# Designing a minibinder for nucleoid-associated protein MCYN_0834

The target was nucleoid-associated protein MCYN_0834, from Mycoplasmatota.

Target sequence: MNPELIKRLKSMQKELETKQAELESKEFVVEKQGIKMTALGSREIQNIELDEILIDPEDKELLQDLLVVAFNELMDKIQEAQEELTPNNMPGGFPF

Starting binder: PGPSERERIKAEKAKLDIEIFVLLSQIRVALKAKEEVAGGARLERVKRKKGELSELKKRFVRLAEGNPSVEELQRLKEDLEALKREVEGI

A model of the two together, with the target as the first chain:
Amino acid sequence: MNPELIKRLKSMQKELETKQAELESKEFVVEKQGIKMTALGSREIQNIELDEILIDPEDKELLQDLLVVAFNELMDKIQEAQEELTPNNMPGGFPF
Amino acid sequence: PGPSERERIKAEKAKLDIEIFVLLSQIRVALKAKEEVAGGARLERVKRKKGELSELKKRFVRLAEGNPSVEELQRLKEDLEALKREVEGI
Repeated sequence: MNPELIKRLKSMQKELETKQAELESKEFVVEKQGIKMTALGSREIQNIELDEILIDPEDKELLQDLLVVAFNELMDKIQEAQEELTPNNMPGGFPF
Repeated sequence: PGPSERERIKAEKAKLDIEIFVLLSQIRVALKAKEEVAGGARLERVKRKKGELSELKKRFVRLAEGNPSVEELQRLKEDLEALKREVEGI
């Protein structure tokens, strides 16, 4: 294999690893329907804030449903950012 | 819309969310009180209104899955206000 091709592939791999590490430490936030949820790009949940009006022992199903909505939206945001780092967003092939 | 318009819309939606939560709670409490004393036809009315409340809660959750407009939230609030008046009349 061409030595210059190997060097270019290694450099590209290192750049992707750096961007992945930056993404994993980045904060993502969803705020809707009285819920604020914060996660890192690693998908680690950092914080959940609930409006007191949501805390009702007689209607915990509503709180549960809204938590699922917020969590899924937060995971979708992280996934979209992750997909922007993949080779699938590189038009054409490698420049070699 | 510009940045201050987006903030005003966000604040209006947050206000509507709170009003909807209050209405949901008020209606549930009212229905529980009516159920404890109702019999016969009144009890059947209470049960139907509990079903209507459940459907409006499901609509709120479905709106939350998207990005509801102020108009959609306002319409849900109005439907809840109408349900509250009907329950008070039981």

All structures and effects on binding described here were predicted by computation, and none was measured.

## Side chains on the two binder helices

The first variant carried E65→F, on the binder's second helix, where the glutamate had rested against target V69. The calculation disfavored it, and the starting design remained the current lead. The variant could not be placed on the target with confidence, so the ring's contacts were unknown. It may have been too bulky for this spot.

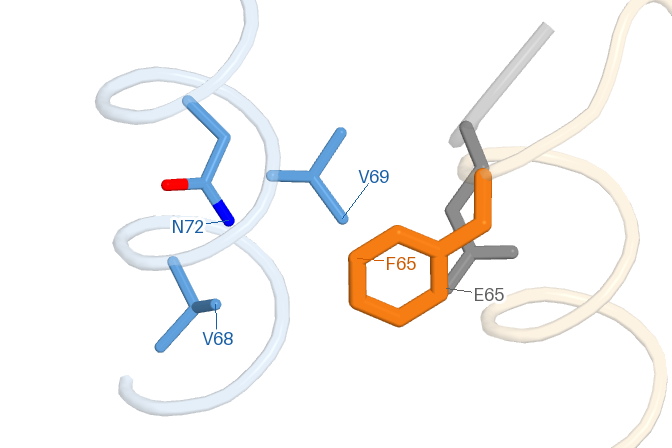
E65→F beside target V68, V69 and N72, with the old side chain in gray, the new one in orange and target residues in blue. Dashes in these pictures mark polar contacts in a single prediction; the text follows the consensus of the predictions, so the two can differ.

K57→L replaced a second-helix lysine that formed a salt bridge with target D59. This variant was expected to be a far weaker binder and was set aside. No reliable bound arrangement emerged, but leucine cannot pair with a carboxylate, so losing the salt bridge was a plausible cause.

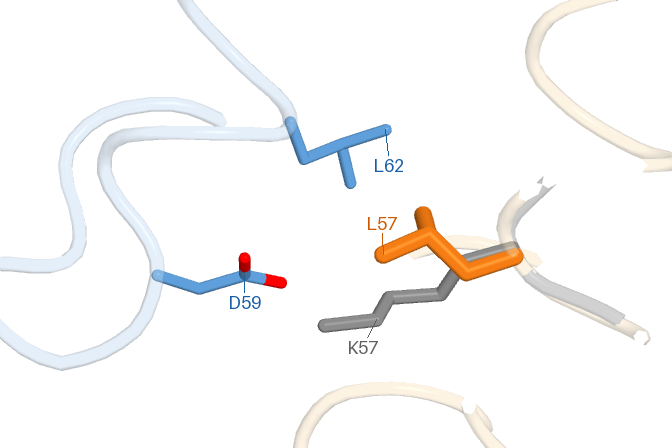
K57→L laid onto the earlier design's pose, with target D59 and L62.

On the first helix, D17→L changed an aspartate that lay against target Q33. The edit was expected to reduce affinity and was dropped. Again the model gave no trustworthy placement. A polar side chain may simply have suited the neighboring glutamine better than a hydrocarbon did.

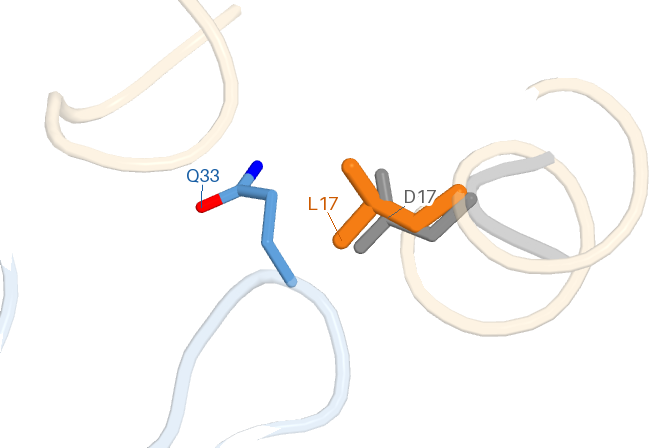
D17→L superimposed on the earlier design's pose, next to target Q33.

E65→V put a small, branched side chain in place of the glutamate touching target V69. Affinity was expected to stay about the same, and the edit was not kept. The valine only grazed target K32 and V69. Apparently the charge at binder position 65 was dispensable, which pointed to size or shape as phenylalanine's problem.

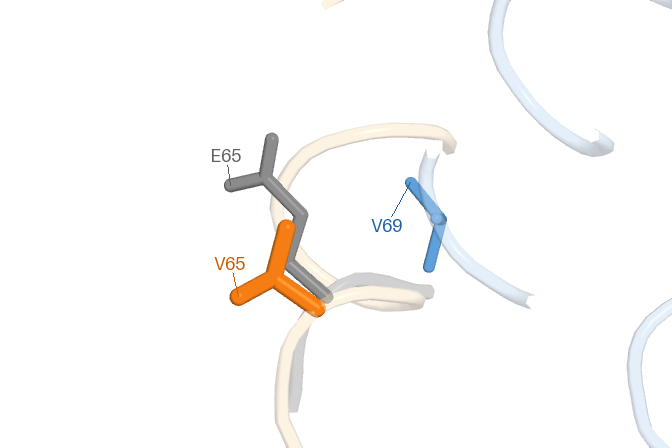
E65→V with target V69.

V61→I added one carbon to a second-helix residue in contact with target D65. The calculation showed no real preference, so valine stayed. Isoleucine reached target L66 as well as D65, but this extra hydrophobic contact brought no evident benefit.

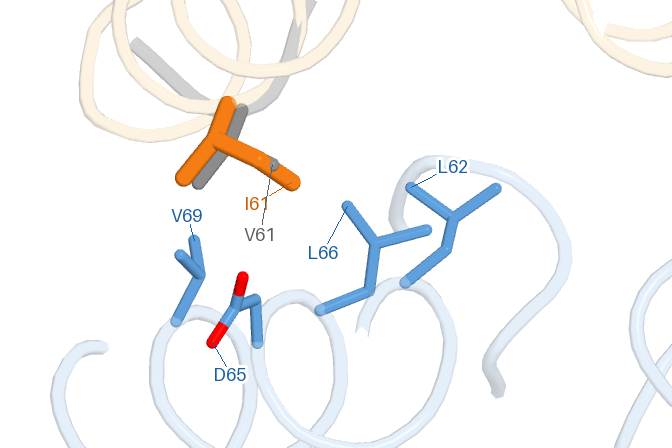
V61→I among target L62, D65, L66 and V69.

## Around target K32, Q33 and I53

A64→G removed a methyl group from the second helix. The alanine had leaned on target Q33 and made a backbone hydrogen bond to target K32. The edit was expected to enhance affinity greatly, and this variant became the current lead.

Glycine kept the bond to K32 and gave up the contact with Q33. Meanwhile, binder D17 gained a hydrogen bond to the backbone of target Q33, and binder F60 gained a backbone hydrogen bond to the same residue. Glycine usually costs a helix some stability, but here removing the methyl probably let the target loop settle close enough for these bonds to form.

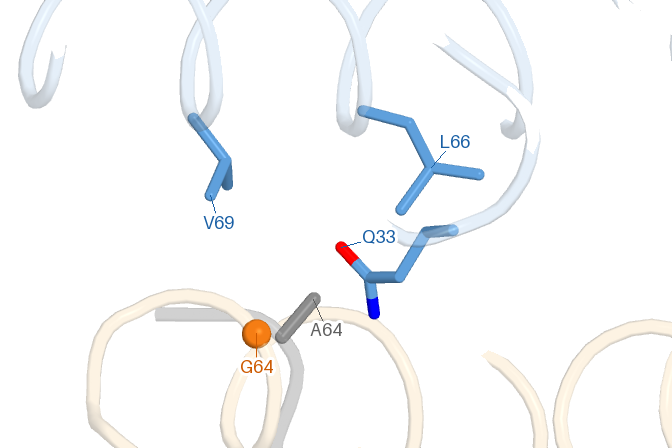
A64→G near target Q33, L66 and V69.

F21→L shrank a first-helix residue whose ring touched target Q33, I53, L54, L62 and L66. The calculation favored it, and it joined G64 in the current lead. Leucine retained only I53 and L54 as partners, while binder K57 came to rest on target L62 and binder E65 left target V69. The smaller side chain may have let the helices sit more comfortably, since touching more residues need not mean fitting better.

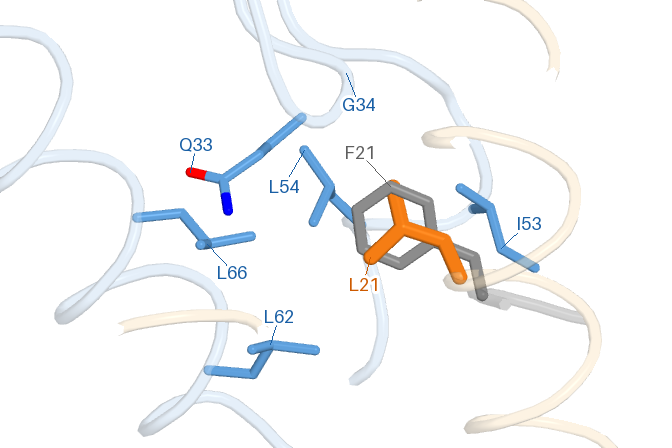
F21→L with target Q33, G34, I53, L54, L62 and L66.

D17→L was then tried in this new setting, where the aspartate both touched target Q33 and hydrogen-bonded to its backbone. It was expected to hurt badly, and D17 was retained. Leucine scarcely reached Q33. Along the first helix, binder I18, L21 and R28 lost contact with target D51, L54 and E58, respectively. The binder's own K32 newly met target E58, and binder F60 met target L66. Because a leucine side chain cannot hydrogen-bond, the edit probably removed an anchor and let the helix shift.

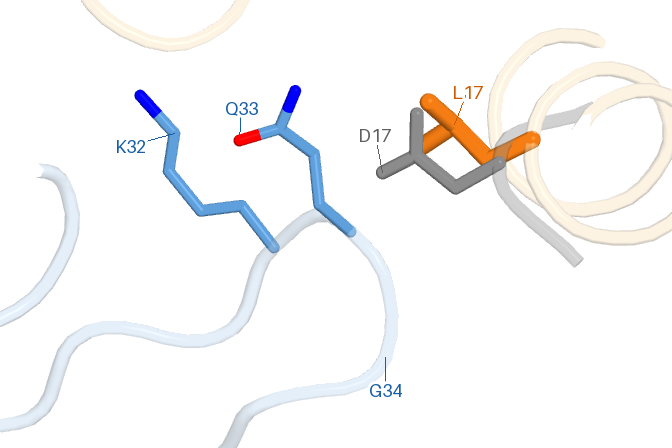
D17→L beside target K32, Q33 and G34.

G64→N introduced an amide side chain where glycine made only its backbone hydrogen bond to target K32. The result was expected to be a much weaker binder, so glycine stayed. Asparagine preserved that bond and pressed against target K32 and Q33, and binder E65 regained target V69. As with alanine, the added atoms seemed to obstruct a close approach.

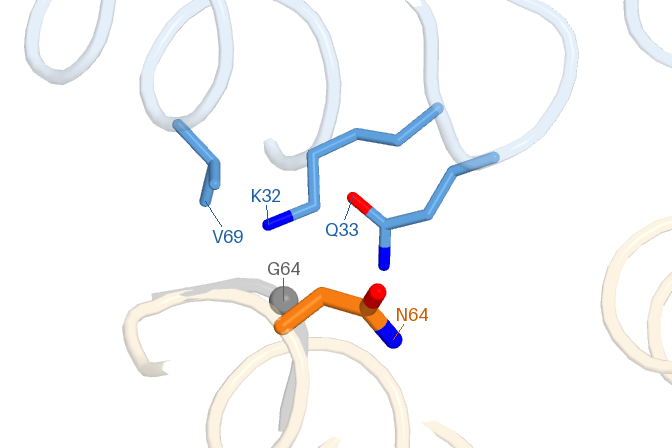
G64→N with target K32, Q33 and V69.

## On and off the contact face

V46→I enlarged a residue earlier in the second helix that had no consistent contact with the target. It was expected neither to help nor to hurt and was not adopted. Isoleucine found no lasting partner on the target either, which likely explained the indifference.

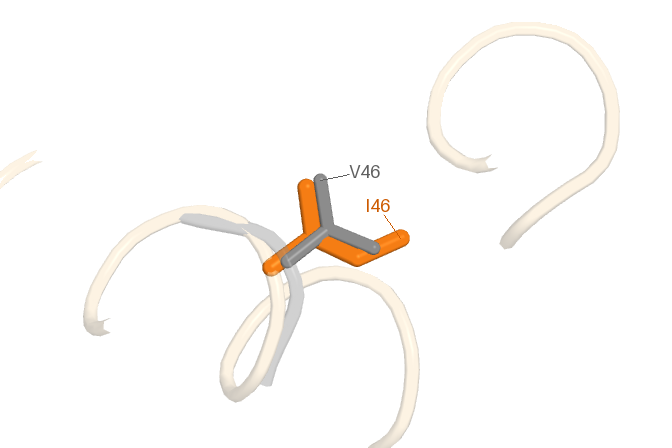
V46→I, with no target residue near enough to be drawn.

L21→V shortened the binder side chain lying against target I53 and L54. Predicted affinity hardly moved, and the current lead kept leucine. Valine held both contacts, and binder F60 picked up target L66. Either aliphatic residue seemed sufficient to cover this patch without the bulk of a ring.

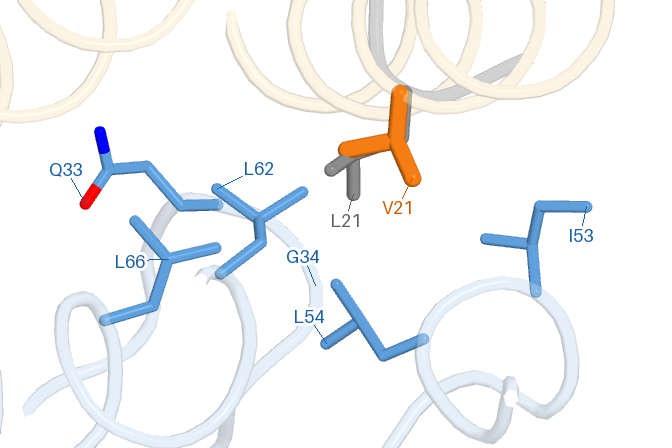
L21→V with target Q33, G34, I53, L54, L62 and L66.

G64→S placed a small polar side chain on the binder residue whose backbone bonded to target K32. The calculation strongly disfavored it, and it was discarded. Serine kept the bond and touched target Q33, as alanine and asparagine had. All three fared far worse than glycine, suggesting that even a small side chain crowded this loop.

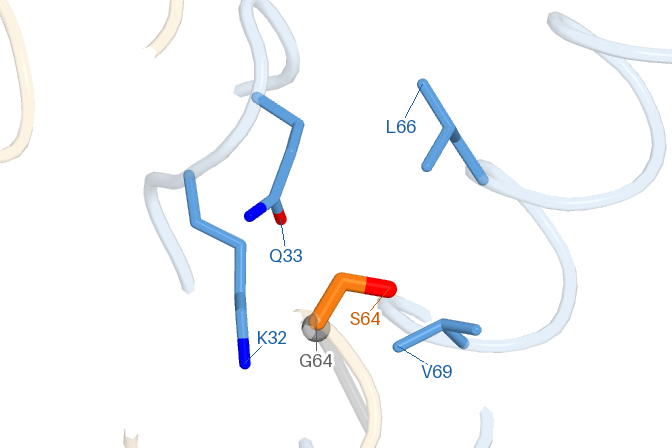
G64→S near target K32, Q33, L66 and V69.

## Along the acidic stretch from target D56 to D65

R28→L exchanged a first-helix arginine that formed a salt bridge with target D56 and lay alongside target E58. The variant was expected to bind about as well as the current lead, which stayed unchanged. Leucine touched target D59 instead, and binder K57 lost its contact with target L62. This salt bridge appeared to contribute little, although the contacts did not explain why R28 was so much easier to replace than K57.

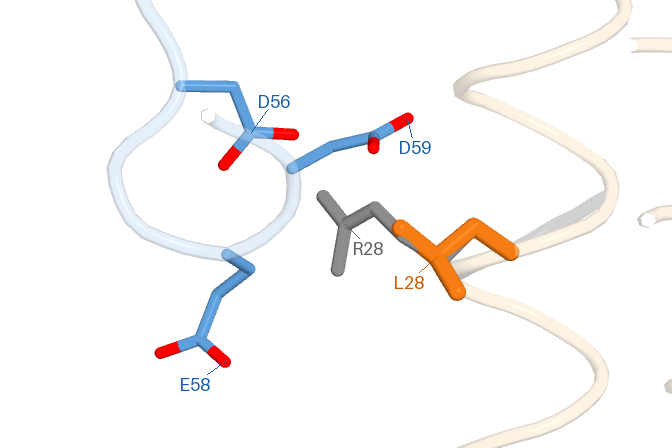
R28→L beside target D56, E58 and D59.

S25→K lengthened a first-helix residue that only brushed target I53 and D56. The edit was expected to help and was carried into the current lead alongside L21 and G64. Lysine lay against I53 without forming a salt bridge. Its chain of methylene groups probably covered hydrophobic surface that serine could barely reach.

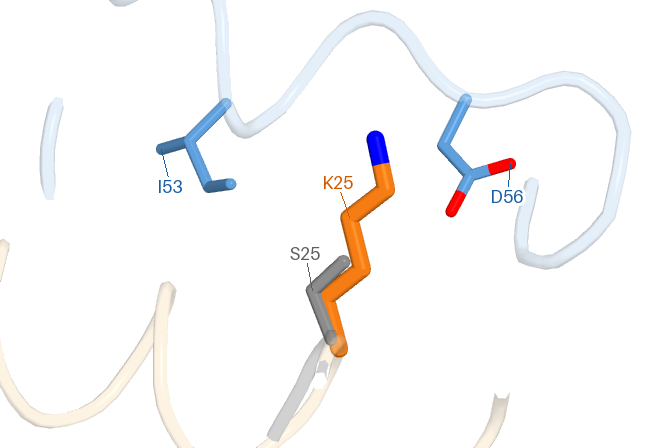
S25→K with target I53 and D56.

K25→Q swapped that lysine, resting on target I53, for a fairly long but neutral residue. The calculation favored neither over the other, so lysine remained. Glutamine maintained the I53 contact and added a hydrogen bond to target D56. Reach therefore seemed to matter more than positive charge here, though the new bond may have offset losing the charge.

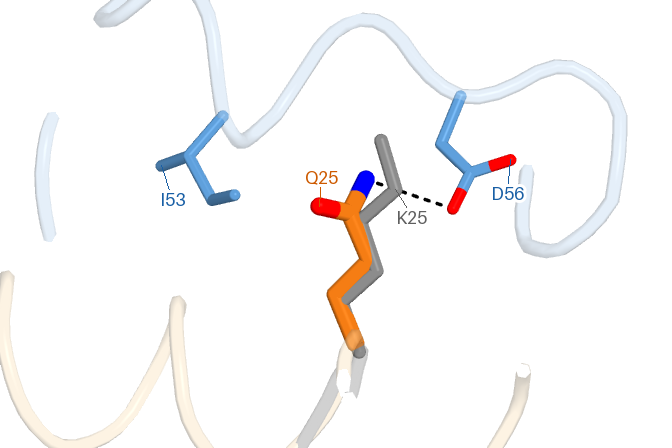
K25→Q with target I53 and D56.

V61→I was revisited on the current lead, where the valine still touched target D65. Once more, essentially no change in affinity was expected, and the edit was left out. Isoleucine contacted D65 and, this time, target L62. In both settings there seemed to be room for the extra carbon but little reward for it.

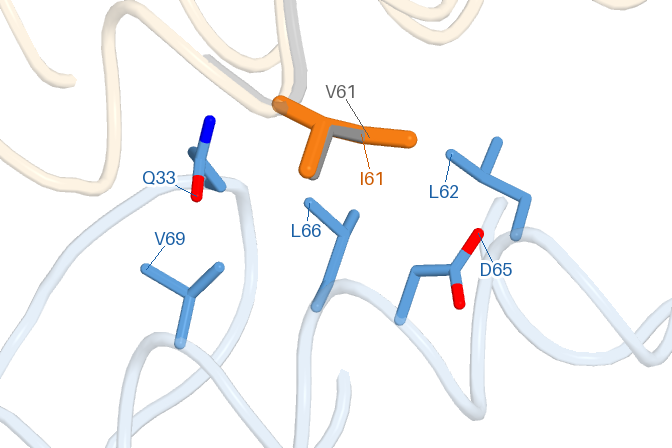
V61→I among target Q33, L62, D65, L66 and V69.

## The whole interface

The best design overall carried F21→L/S25→K/A64→G. It was expected to be a far stronger binder than the starting design, and its interface was predicted with confidence.

Final binder: PGPSERERIKAEKAKLDIEILVLLKQIRVALKAKEEVAGGARLERVKRKKGELSELKKRFVRLGEGNPSVEELQRLKEDLEALKREVEGI

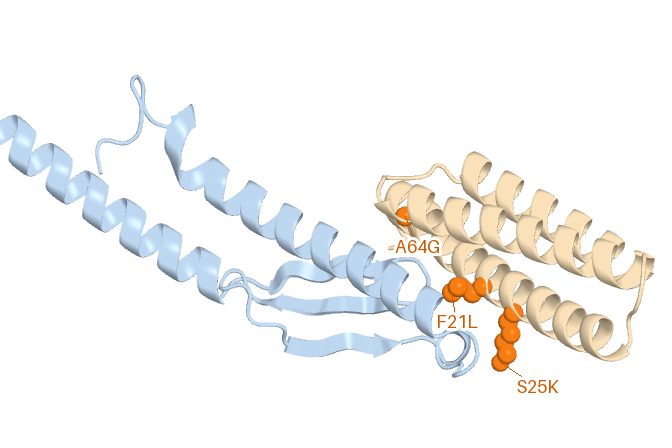
The whole final complex, with the target in pale blue, the binder in pale orange and side chains that differ from the start as orange spheres.

Above all, the predictions favored a close, hydrogen-bonded fit against target K32 and Q33. That meant glycine at binder position 64, backbone hydrogen bonds from binder F60, G64 and G66, and an aspartate at position 17 to engage the backbone of target Q33. They also favored lysine at binder position 57, paired with target D59.

Around target I53 and L54, the preference was for a modest aliphatic residue, leucine or valine, at binder position 21, and for a side chain long enough to reach I53, lysine or glutamine, at position 25. Binder I18 and V22 also touched the target but were never varied, while positions 28, 46 and 61 tolerated the replacements tried without gain.

The choices to avoid, according to the calculation, were alanine, serine or asparagine at binder position 64, leucine at 17 or 57, and phenylalanine at 21 or 65.